Client: The target is a protein-disulfide isomerase from Marinifilaceae, possibly a single domain. Its site is mostly loops, bordered by helices and strands.

Target: MKKIFITLLAIIATTTLFAQDDYQGSLLKNGDQIPNFSVLTLDGNEFVISDLKGKVVLINFFATWCGPCMKELPEVESQLWPKFKNENFAMISIGREHTKEQLLEFNKKKGFTFPIAPDSKREVYAKFASQYIPRNFIVDKTGKIIWQGVGFNQKELDHMMKVIQENL

Starting antibody Fv: VH: EVQLVESGGVLVKPGGSLKLSCAASGFIFKVEVLSWVRQTPEKRLEWVATIYGRGDKIYYTDDVKGRFTVSRDNARNNLFLQMSHLRSEDTGIYYCSRDHTDGGKSFWGRGTTLTVSS VL: DIQMTQSPTSLSVSVGETVTITCRISENAGQFLAWYQQKEGKSPQLLVYAVEFLADGVPSRFSGSGSGTQYSLKINSLQSEDFGNYYCQHSLVNSLTFGGGTKVEIK

In silico complex, binder last:
């Protein structure tokens, strides 16, 4: 009972530290059900968000011309993905306004191992936000958005990993 | 290629009304957040209004609330600024702006000049 | 209301000098701080976004820095094409704010 209560207090405390639900350009609030979407990964696999209930899901939006995104993705590859890839967890990085061909060439150079998919017409991104990347959403096992952020720094990455860990 | 072309700026007497237009091309207009920014004769940049892609979120600087209305026509890729009760302080160059700073790009039109003078 | 104080309001400098322009903001800007350059007769053009990242085509002699309430634009070894007006810009969910501007002109 004390351990469960301490965990709930920690989650509440971290939520209150980042309790601003108005994020620059976001169309969604924490607590909302995740919009339905599907994308094809660079490997040809279908990523269908509705099939991922029961897992914690990270949805990342980026573009190859985005300076902060190019700082974020190597840290996701080195810190976040290895920690969670074998857990009850899934992620997708979606290249806003990129074709499959552009992202294949990009990833030949970068070598990222997490799933990547194109959003060439911005149709998926437009369900989540109107502007600004990098943008991240964490979805719990019920399909509810439990965290979102825009921009990148190490504190934000640490917080994302804590939220994922606490909700596995 | 992204293009933003403002039009409709003219000389107007104080208290008058005017509608500015911005024709857009080269991007997915209906999903973009667009803004009006004006530049005073003293070269200050002043934000005027912002409208989201669906037209459901609209923000104005306090000085223009109740006098200016921003709108968009997503079928024709046009942004509008309807102005009323114009004052001499509204004089300036009005820019239509698509702010894509998260990707290292920002697109401003060339502006249209409004002069409010008797 | 966000208050932004940009300094200096003007600079008279020679080609080859290093210039620093400062923007102080009444609240933490986070990553929503940008710098614009406006040359005579032109519309503003983005130089720096997200505090420190150069826009496409901007020379490496420009750099942005800062955190919290204070941010800077630096021009190393100023070139003749760098004369003009400079503005910092901050955005919130419901508003945009520009600094008062800095005119950089030939000494």
């Amino acid at each position: 009972m004390k351990k469960i209560f301490i965990t709930l207090l920690a989650i509440i405390a971290t939520t209150t530290l980042f309790a601003q639900d108005d994020y620059q350009g976001s169309l969604l609030k924490n607590g909302d059900q995740i919009p339905n979407f599907s994308v094809l990964t660079l490997d040809g696999n279908e990523f269908v968000i509705s099939d991922l209930k029961g897992k914690v899901v990270l949805i990342n939006f980026f573009a190859t011309w985005c300076g902060p995104c190019m700082k974020e993705l190597p840290e996701v590859e080195s810190q976040l993905w290895p920690k969670f890839k074998n857990e009850n967890f899934a992620m997708i990085s979606i290249g806003r306004e990129h074709t499959k061909e552009q992202l294949l060439e990009f990833n030949k150079k970068k070598g990222f191992t997490f799933p990547i998919a194109p959003d060439s017409k911005r149709e998926v991104y437009a369900k989540f936000a109107s502007q600004y990347i990098p943008r991240n959403f964490i979805v719990d096992k019920t399909g509810k958005i439990i965290w979102q952020g825009v921009g990148f720094n190490q504190k934000e990455l640490d917080h994302m990993m804590k939220v994922i860990q606490e909700n596995l | 290629e992204v293009q933003l072309v403002e039009s409709g700026g003219v000389l107007v007497k104080p208290g008058g009304s005017l509608k500015l237009s911005c024709a857009a091309s080269g991007f997915i207009f209906k999903v973009e957040v667009l803004s009006w920014v004006r530049q005073t004769p003293e070269k200050r940049l002043e934000w005027v209004a912002t409208i989201y892609g669906r037209g459901d979120k609209i923000y104005y600087t306090d000085d223009v609330k109740g006098r200016f209305t921003v709108s968009r026509d997503n079928a024709r890729n046009n942004l509008f600024l309807q102005m009323s009760h114009l004052r001499s302080e509204d004089t300036g160059i009005y820019y239509c702006s698509r702010d894509h700073t998260d990707g290292g790009k920002s697109f401003w039109g060339r502006g249209t000049t409004l002069t409010v003078s008797s | 209301d966000i208050q932004m104080t940009q300094s200096p309001t003007s600079l008279s400098v020679s080609v080859g000098e290093t210039v620093t322009i400062t923007c102080r903001i009444s609240e933490n800007a986070g990553q929503f701080l940008a710098w614009y350059q406006q040359k005579e007769g032109k519309s503003p053009q983005l130089l720096v976004y997200a505090v420190e990242f150069l826009a496409d085509g901007v020379p490496s002699r420009f750099s942005g820095s800062g955190s919290g309430t204070q941010y800077s634009l630096k021009i190393n070894s100023l070139q003749s094409e760098d004369f003009g007006n400079y503005y910092c810009q901050h955005s919130l969910v419901n508003s945009l704010t520009f600094g008062g501007g800095t005119k950089v002109e030939i000494k």

Consultant: All structures and outcomes here are computed rather than measured, so real binding may differ. H: and L: mark the antibody's heavy and light chains, and unprefixed residues are the target's. Numbering runs sequentially along each chain. The baseline is the best design so far.

Client: What does H:G103->F + L:F32->D do?

Consultant: H:G103 grazes W65, while L:F32 rests against Q24, Y132 and V150. The pair is predicted to be severely damaging, and the antibody cannot be placed reliably. Added bulk or a charge on a nonpolar patch could be responsible.

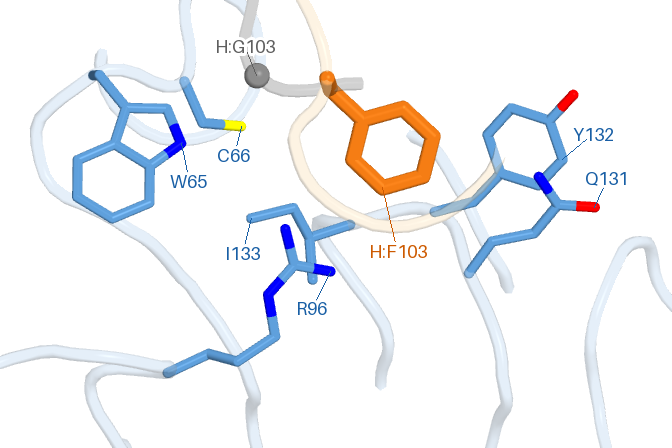
H:G103->F overlaid on the earlier pose near W65 and R96, with the old side chain gray, the new orange and target residues blue. These views use one predicted model apiece and draw its polar contacts as dashes; the text counts only contacts that most of the models share.

Client: And H:Y52->V + L:F32->S?

Consultant: H:Y52 lies against G25 and S130, and L:F32 covers Q24, Y132 and V150. This variant is computed to be unfavorable. Valine hardly reaches S130 and serine has no stable partner, so lost aromatic packing probably outweighs gains elsewhere.

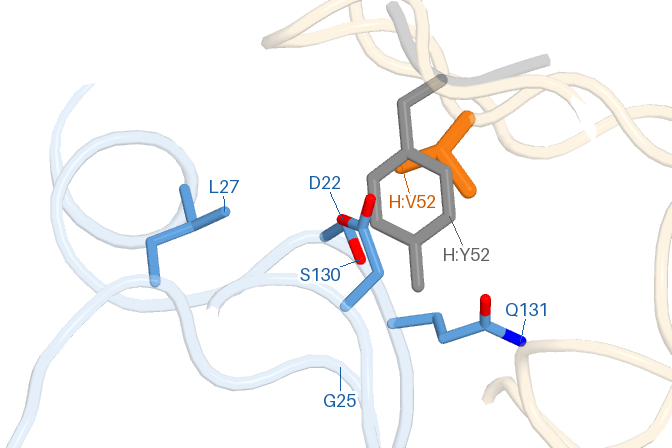
H:Y52->V near G25 and S130.

Client: What about L:S91->A + L:L92->K?

Consultant: L:S91 hydrogen-bonds to Y132 and, through its backbone, to Q24, which L:L92 skims. The change is computed to be favorable and becomes the baseline. Alanine keeps only the backbone bond and lysine stays peripheral, so the contacts leave the gain unexplained.

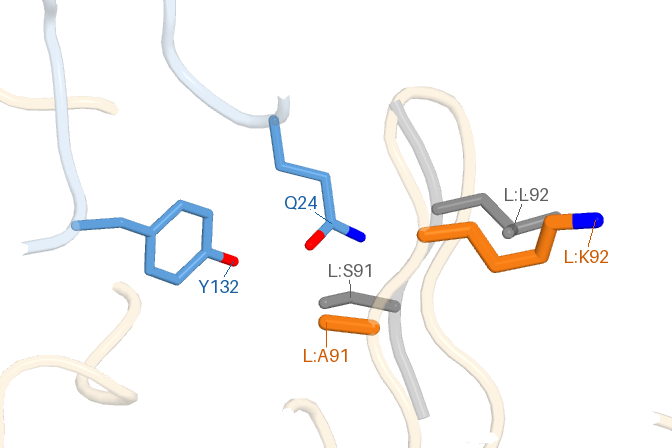
L:S91->A + L:L92->K beside Q24 and Y132.

Client: How does H:D102->L + H:G103->D + L:V93->G fare?

Consultant: H:D102 salt-bridges R96 and bonds to the backbone of Y132 and I133. H:G103 grazes W65, and L:V93 meets D22 and Q24. The trio is predicted to be advantageous and is carried forward. Leucine covers Y132 and V150, H:D103 takes over the bridge, and L:G93 makes little contact. Shifting the acid plausibly allows hydrophobic packing while keeping R96 paired.

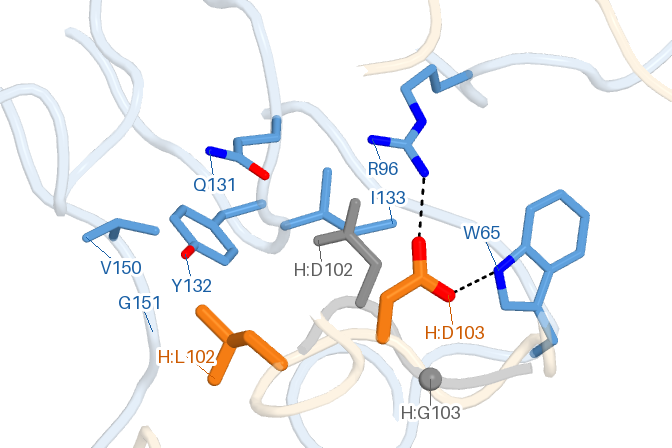
H:D102->L + H:G103->D with R96, Y132 and V150.

Client: What comes of H:L102->Y + L:F53->Q?

Consultant: H:L102 contacts Y132 and V150, and L:F53 lies along G67, P68 and K71. The result is computed to be strongly unfavorable. Tyrosine reaches further, bonding to the F152 backbone, but glutamine loses K71. Crowding or poorer helix packing may be the cost.

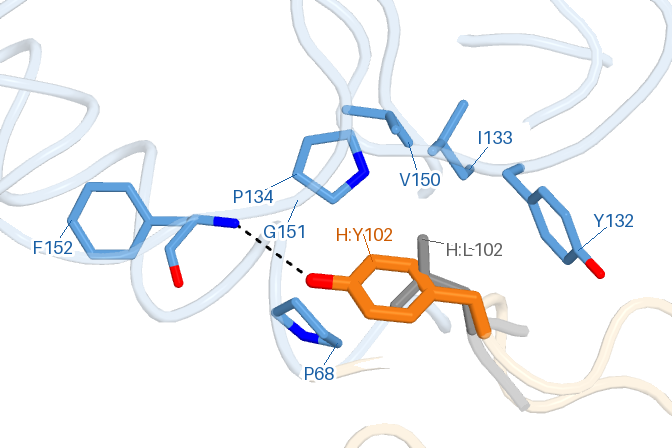
H:L102->Y among P68, Y132 and F152.

Client: And H:I28->V + L:F53->I?

Consultant: H:I28 leans on K121, and L:F53 on G67, P68 and K71. These mutations are predicted to be damaging. Valine loses K121, perhaps for lack of reach, while isoleucine retains the ring's partners.

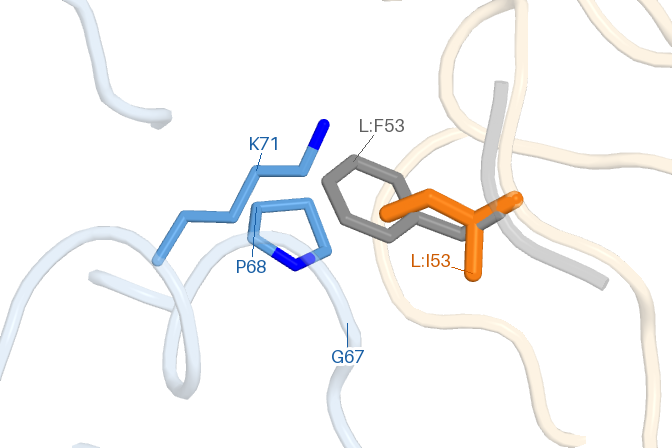
L:F53->I against G67, P68 and K71.

Client: What about H:L102->F + L:F32->W + L:Y49->F?

Consultant: The first two share Y132 and V150, while framework residue L:Y49 hydrogen-bonds to the backbone of W65 and G67. The set is predicted to be highly damaging. Tryptophan keeps both partners, but H:F102 loses V150, and L:F49 lacks the bonding hydroxyl. Either loss could matter.

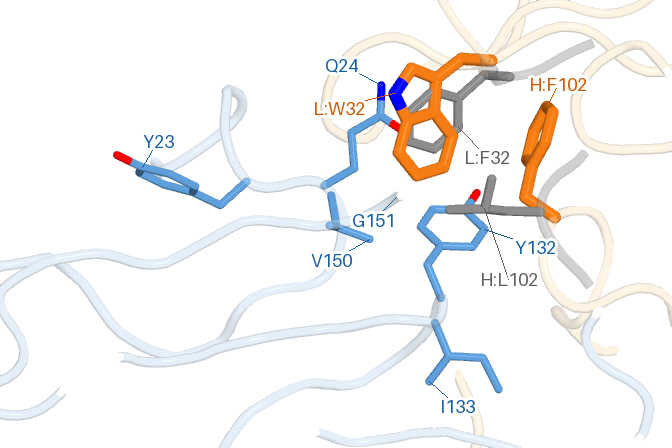
L:F32->W + H:L102->F around Y132 and V150.

Client: How about H:D99->N + L:F32->K?

Consultant: H:D99 hydrogen-bonds to Y132, and L:F32 touches Y132 and V150. This pair is computed to be very unfavorable. Asparagine makes only glancing contact and lysine bonds to Q24 instead, suggesting that Y132 is left poorly covered.

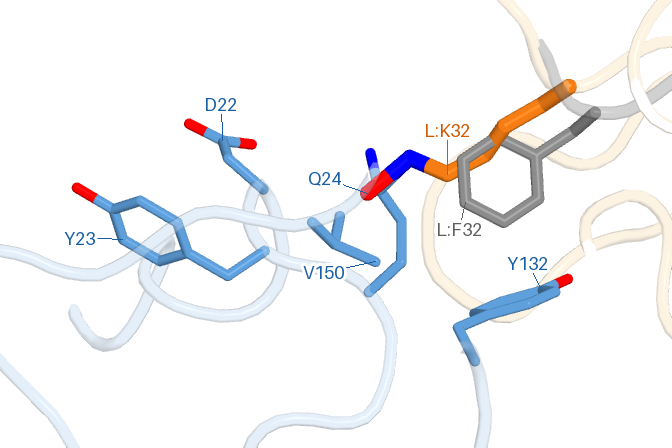
L:F32->K near Q24, Y132 and V150.

Client: And H:D103->V + H:G104->K + L:A91->I?

Consultant: H:D103 pairs with R96, while H:G104 brushes W65 and L:A91 brushes Y132. Together they are predicted to be severely damaging. Valine and lysine settle against W65 and isoleucine adds little, which probably cannot repay the lost salt bridge.

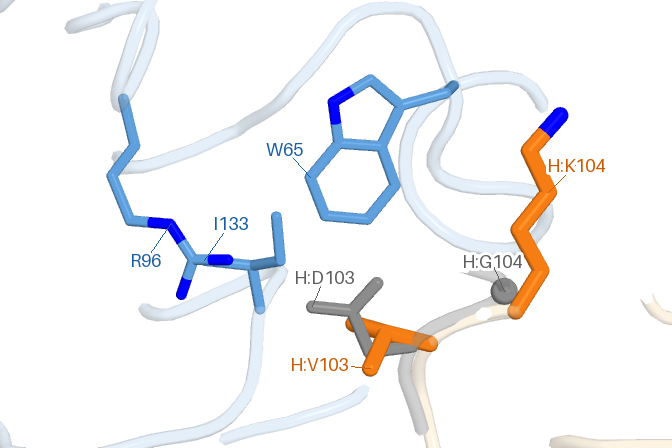
H:D103->V + H:G104->K beside W65 and R96.

Client: What does H:I28->W + L:G93->S do?

Consultant: H:I28 contacts K121, and L:G93 scarcely reaches D21. The variant is predicted to be tolerated, with essentially no change, so the baseline stays. Tryptophan adds E97 and serine's backbone bonds to Q24, but H:D99 loses packing against Y132, possibly cancelling the gains.

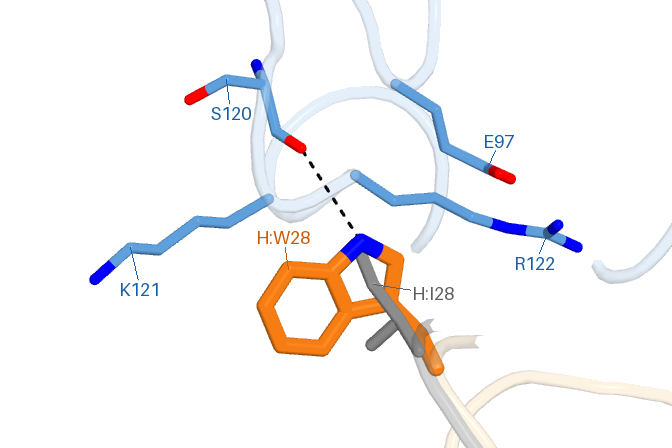
H:I28->W near E97 and K121.

Client: What about H:E32->N + H:V33->I + L:Y49->F?

Consultant: H:E32 salt-bridges R122, H:V33 meets S130 and Q131, and L:Y49 bonds to W65 and G67. The combination is computed to be strongly unfavorable. Isoleucine keeps its partners, but asparagine offers R122 only a hydrogen bond, and the tyrosine's bonds vanish. Weaker polar anchoring is the likely cause.

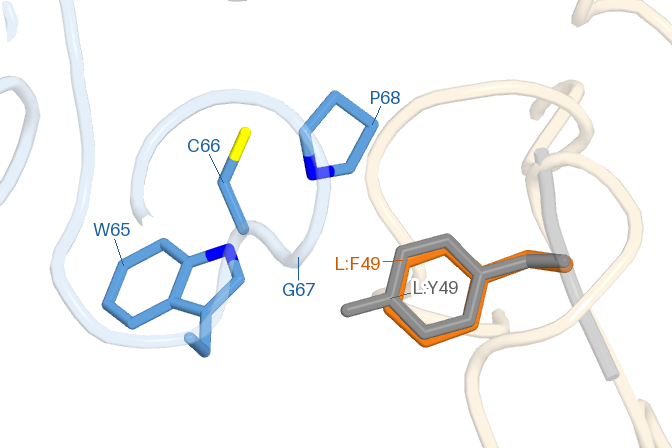
L:Y49->F beside W65 and G67.

Client: And H:V31->T + L:Y49->R?

Consultant: H:V31 rests on R122, and L:Y49 holds the W65 and G67 backbone. This is predicted to be highly damaging. Threonine keeps R122, while arginine bonds only to W65. Tyrosine may fit best here, though no variant changes it alone.

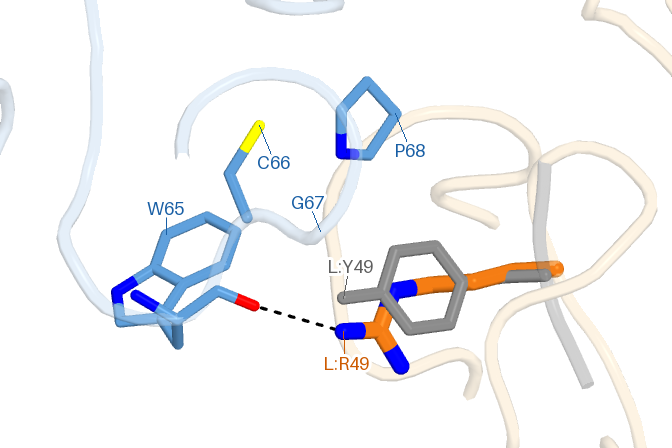
L:Y49->R with W65 and G67.

Client: How does H:I28->M + H:T101->V fare?

Consultant: H:I28 touches K121, and H:T101 only skims Y132. Computed to be favorable, the pair joins the baseline. Methionine spreads over E97, K121 and R122, and valine sits against Y132. Either gain in packing could contribute.

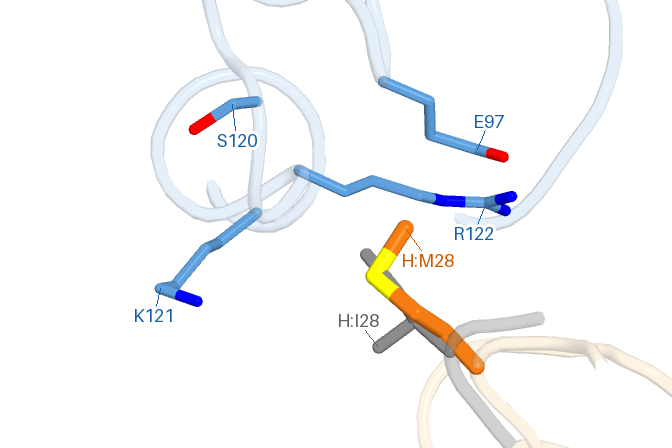
H:I28->M among E97, K121 and R122.

Client: What about H:K105->P + L:Q31->M?

Consultant: H:K105 lies against W65, and L:Q31 hydrogen-bonds to the F152 backbone. The variant is predicted to be severely damaging, and no trustworthy arrangement emerges. Proline may distort the heavy chain's third binding loop, and methionine cannot reproduce the amide's bond.

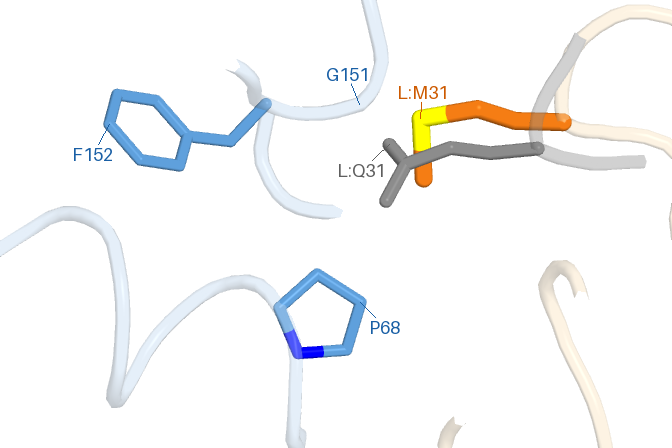
L:Q31->M overlaid on the earlier pose near G151 and F152.

Client: And H:D103->V + L:F32->M + L:F53->W?

Consultant: H:D103 bridges to R96 and touches W65 and I133. L:F32 covers Q24, Y132 and V150, and L:F53 covers G67, P68 and K71. The outcome is computed to be very unfavorable. Tryptophan keeps its partners, but valine retains only I133 and methionine only Y132, so lost charge pairing and packing are plausible causes.

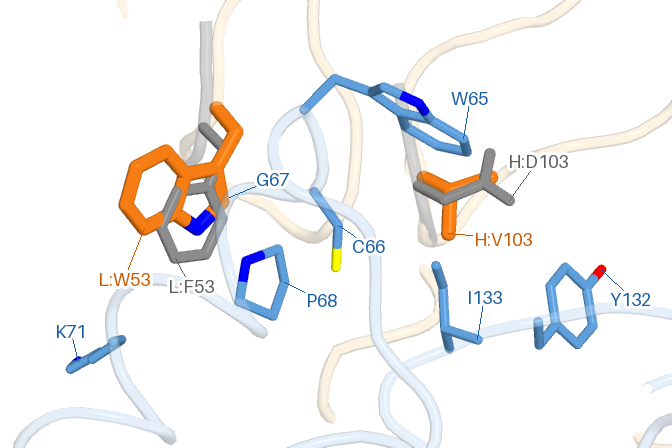
H:D103->V + L:F53->W with W65, P68, K71 and I133.

Client: What comes of H:V31->E + H:G53->P + H:H100->E?

Consultant: H:V31 holds R122 by packing and a backbone bond, while the others lack stable partners. The trio is predicted to be advantageous and is kept. H:E31 preserves those contacts, and proline meets S130. H:E100 salt-bridges R96, lies against Q131 and Y132, and bonds to the Y132 backbone. That network may drive the gain, but its share is not isolated.

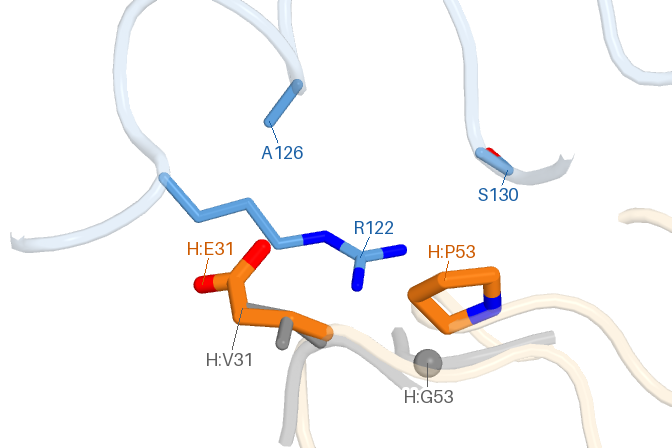
H:V31->E + H:G53->P near R122 and S130.

Client: Which design is best overall?

Consultant: That latest baseline, which is computed to be far more favorable than the start and has a confidently predicted interface.

Its sequence: VH: EVQLVESGGVLVKPGGSLKLSCAASGFMFKEEVLSWVRQTPEKRLEWVATIYPRGDKIYYTDDVKGRFTVSRDNARNNLFLQMSHLRSEDTGIYYCSRDEVLDGKSFWGRGTTLTVSS VL: DIQMTQSPTSLSVSVGETVTITCRISENAGQFLAWYQQKEGKSPQLLVYAVEFLADGVPSRFSGSGSGTQYSLKINSLQSEDFGNYYCQHAKGNSLTFGGGTKVEIK

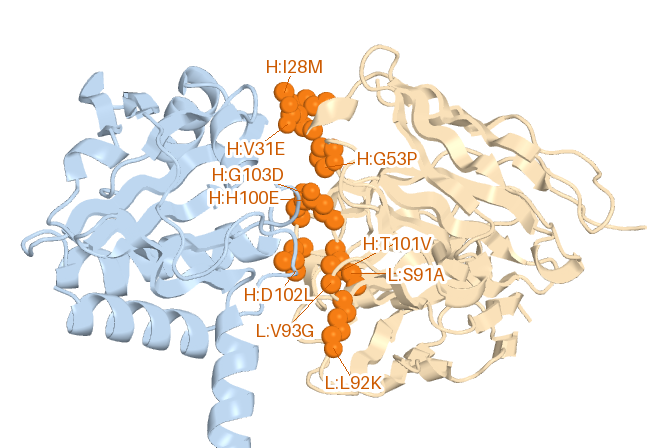
The final complex, with the target pale blue, the binder pale orange and side chains changed from the start as orange spheres.

Client: So what does this target want from a binder?

Consultant: The predictions favor acids facing R96, at H:E100 and H:D103, and nonpolar side chains around Y132, at H:V101, H:L102 and L:F32. Around that center, they favor L:Y49 and L:Q31 bonding to target backbone, the L:F53 ring against P68, flexible H:M28 along K121, and salt bridges from H:E32 to R122 and L:E52 to K71.

They disfavor removing the H:D103 charge, replacing the aromatics L:F32, L:Y49 or L:F53, and putting a ring in place of H:L102. Because the mutations come in groups, each preference is an inference, and extra contacts alone do not ensure a better prediction.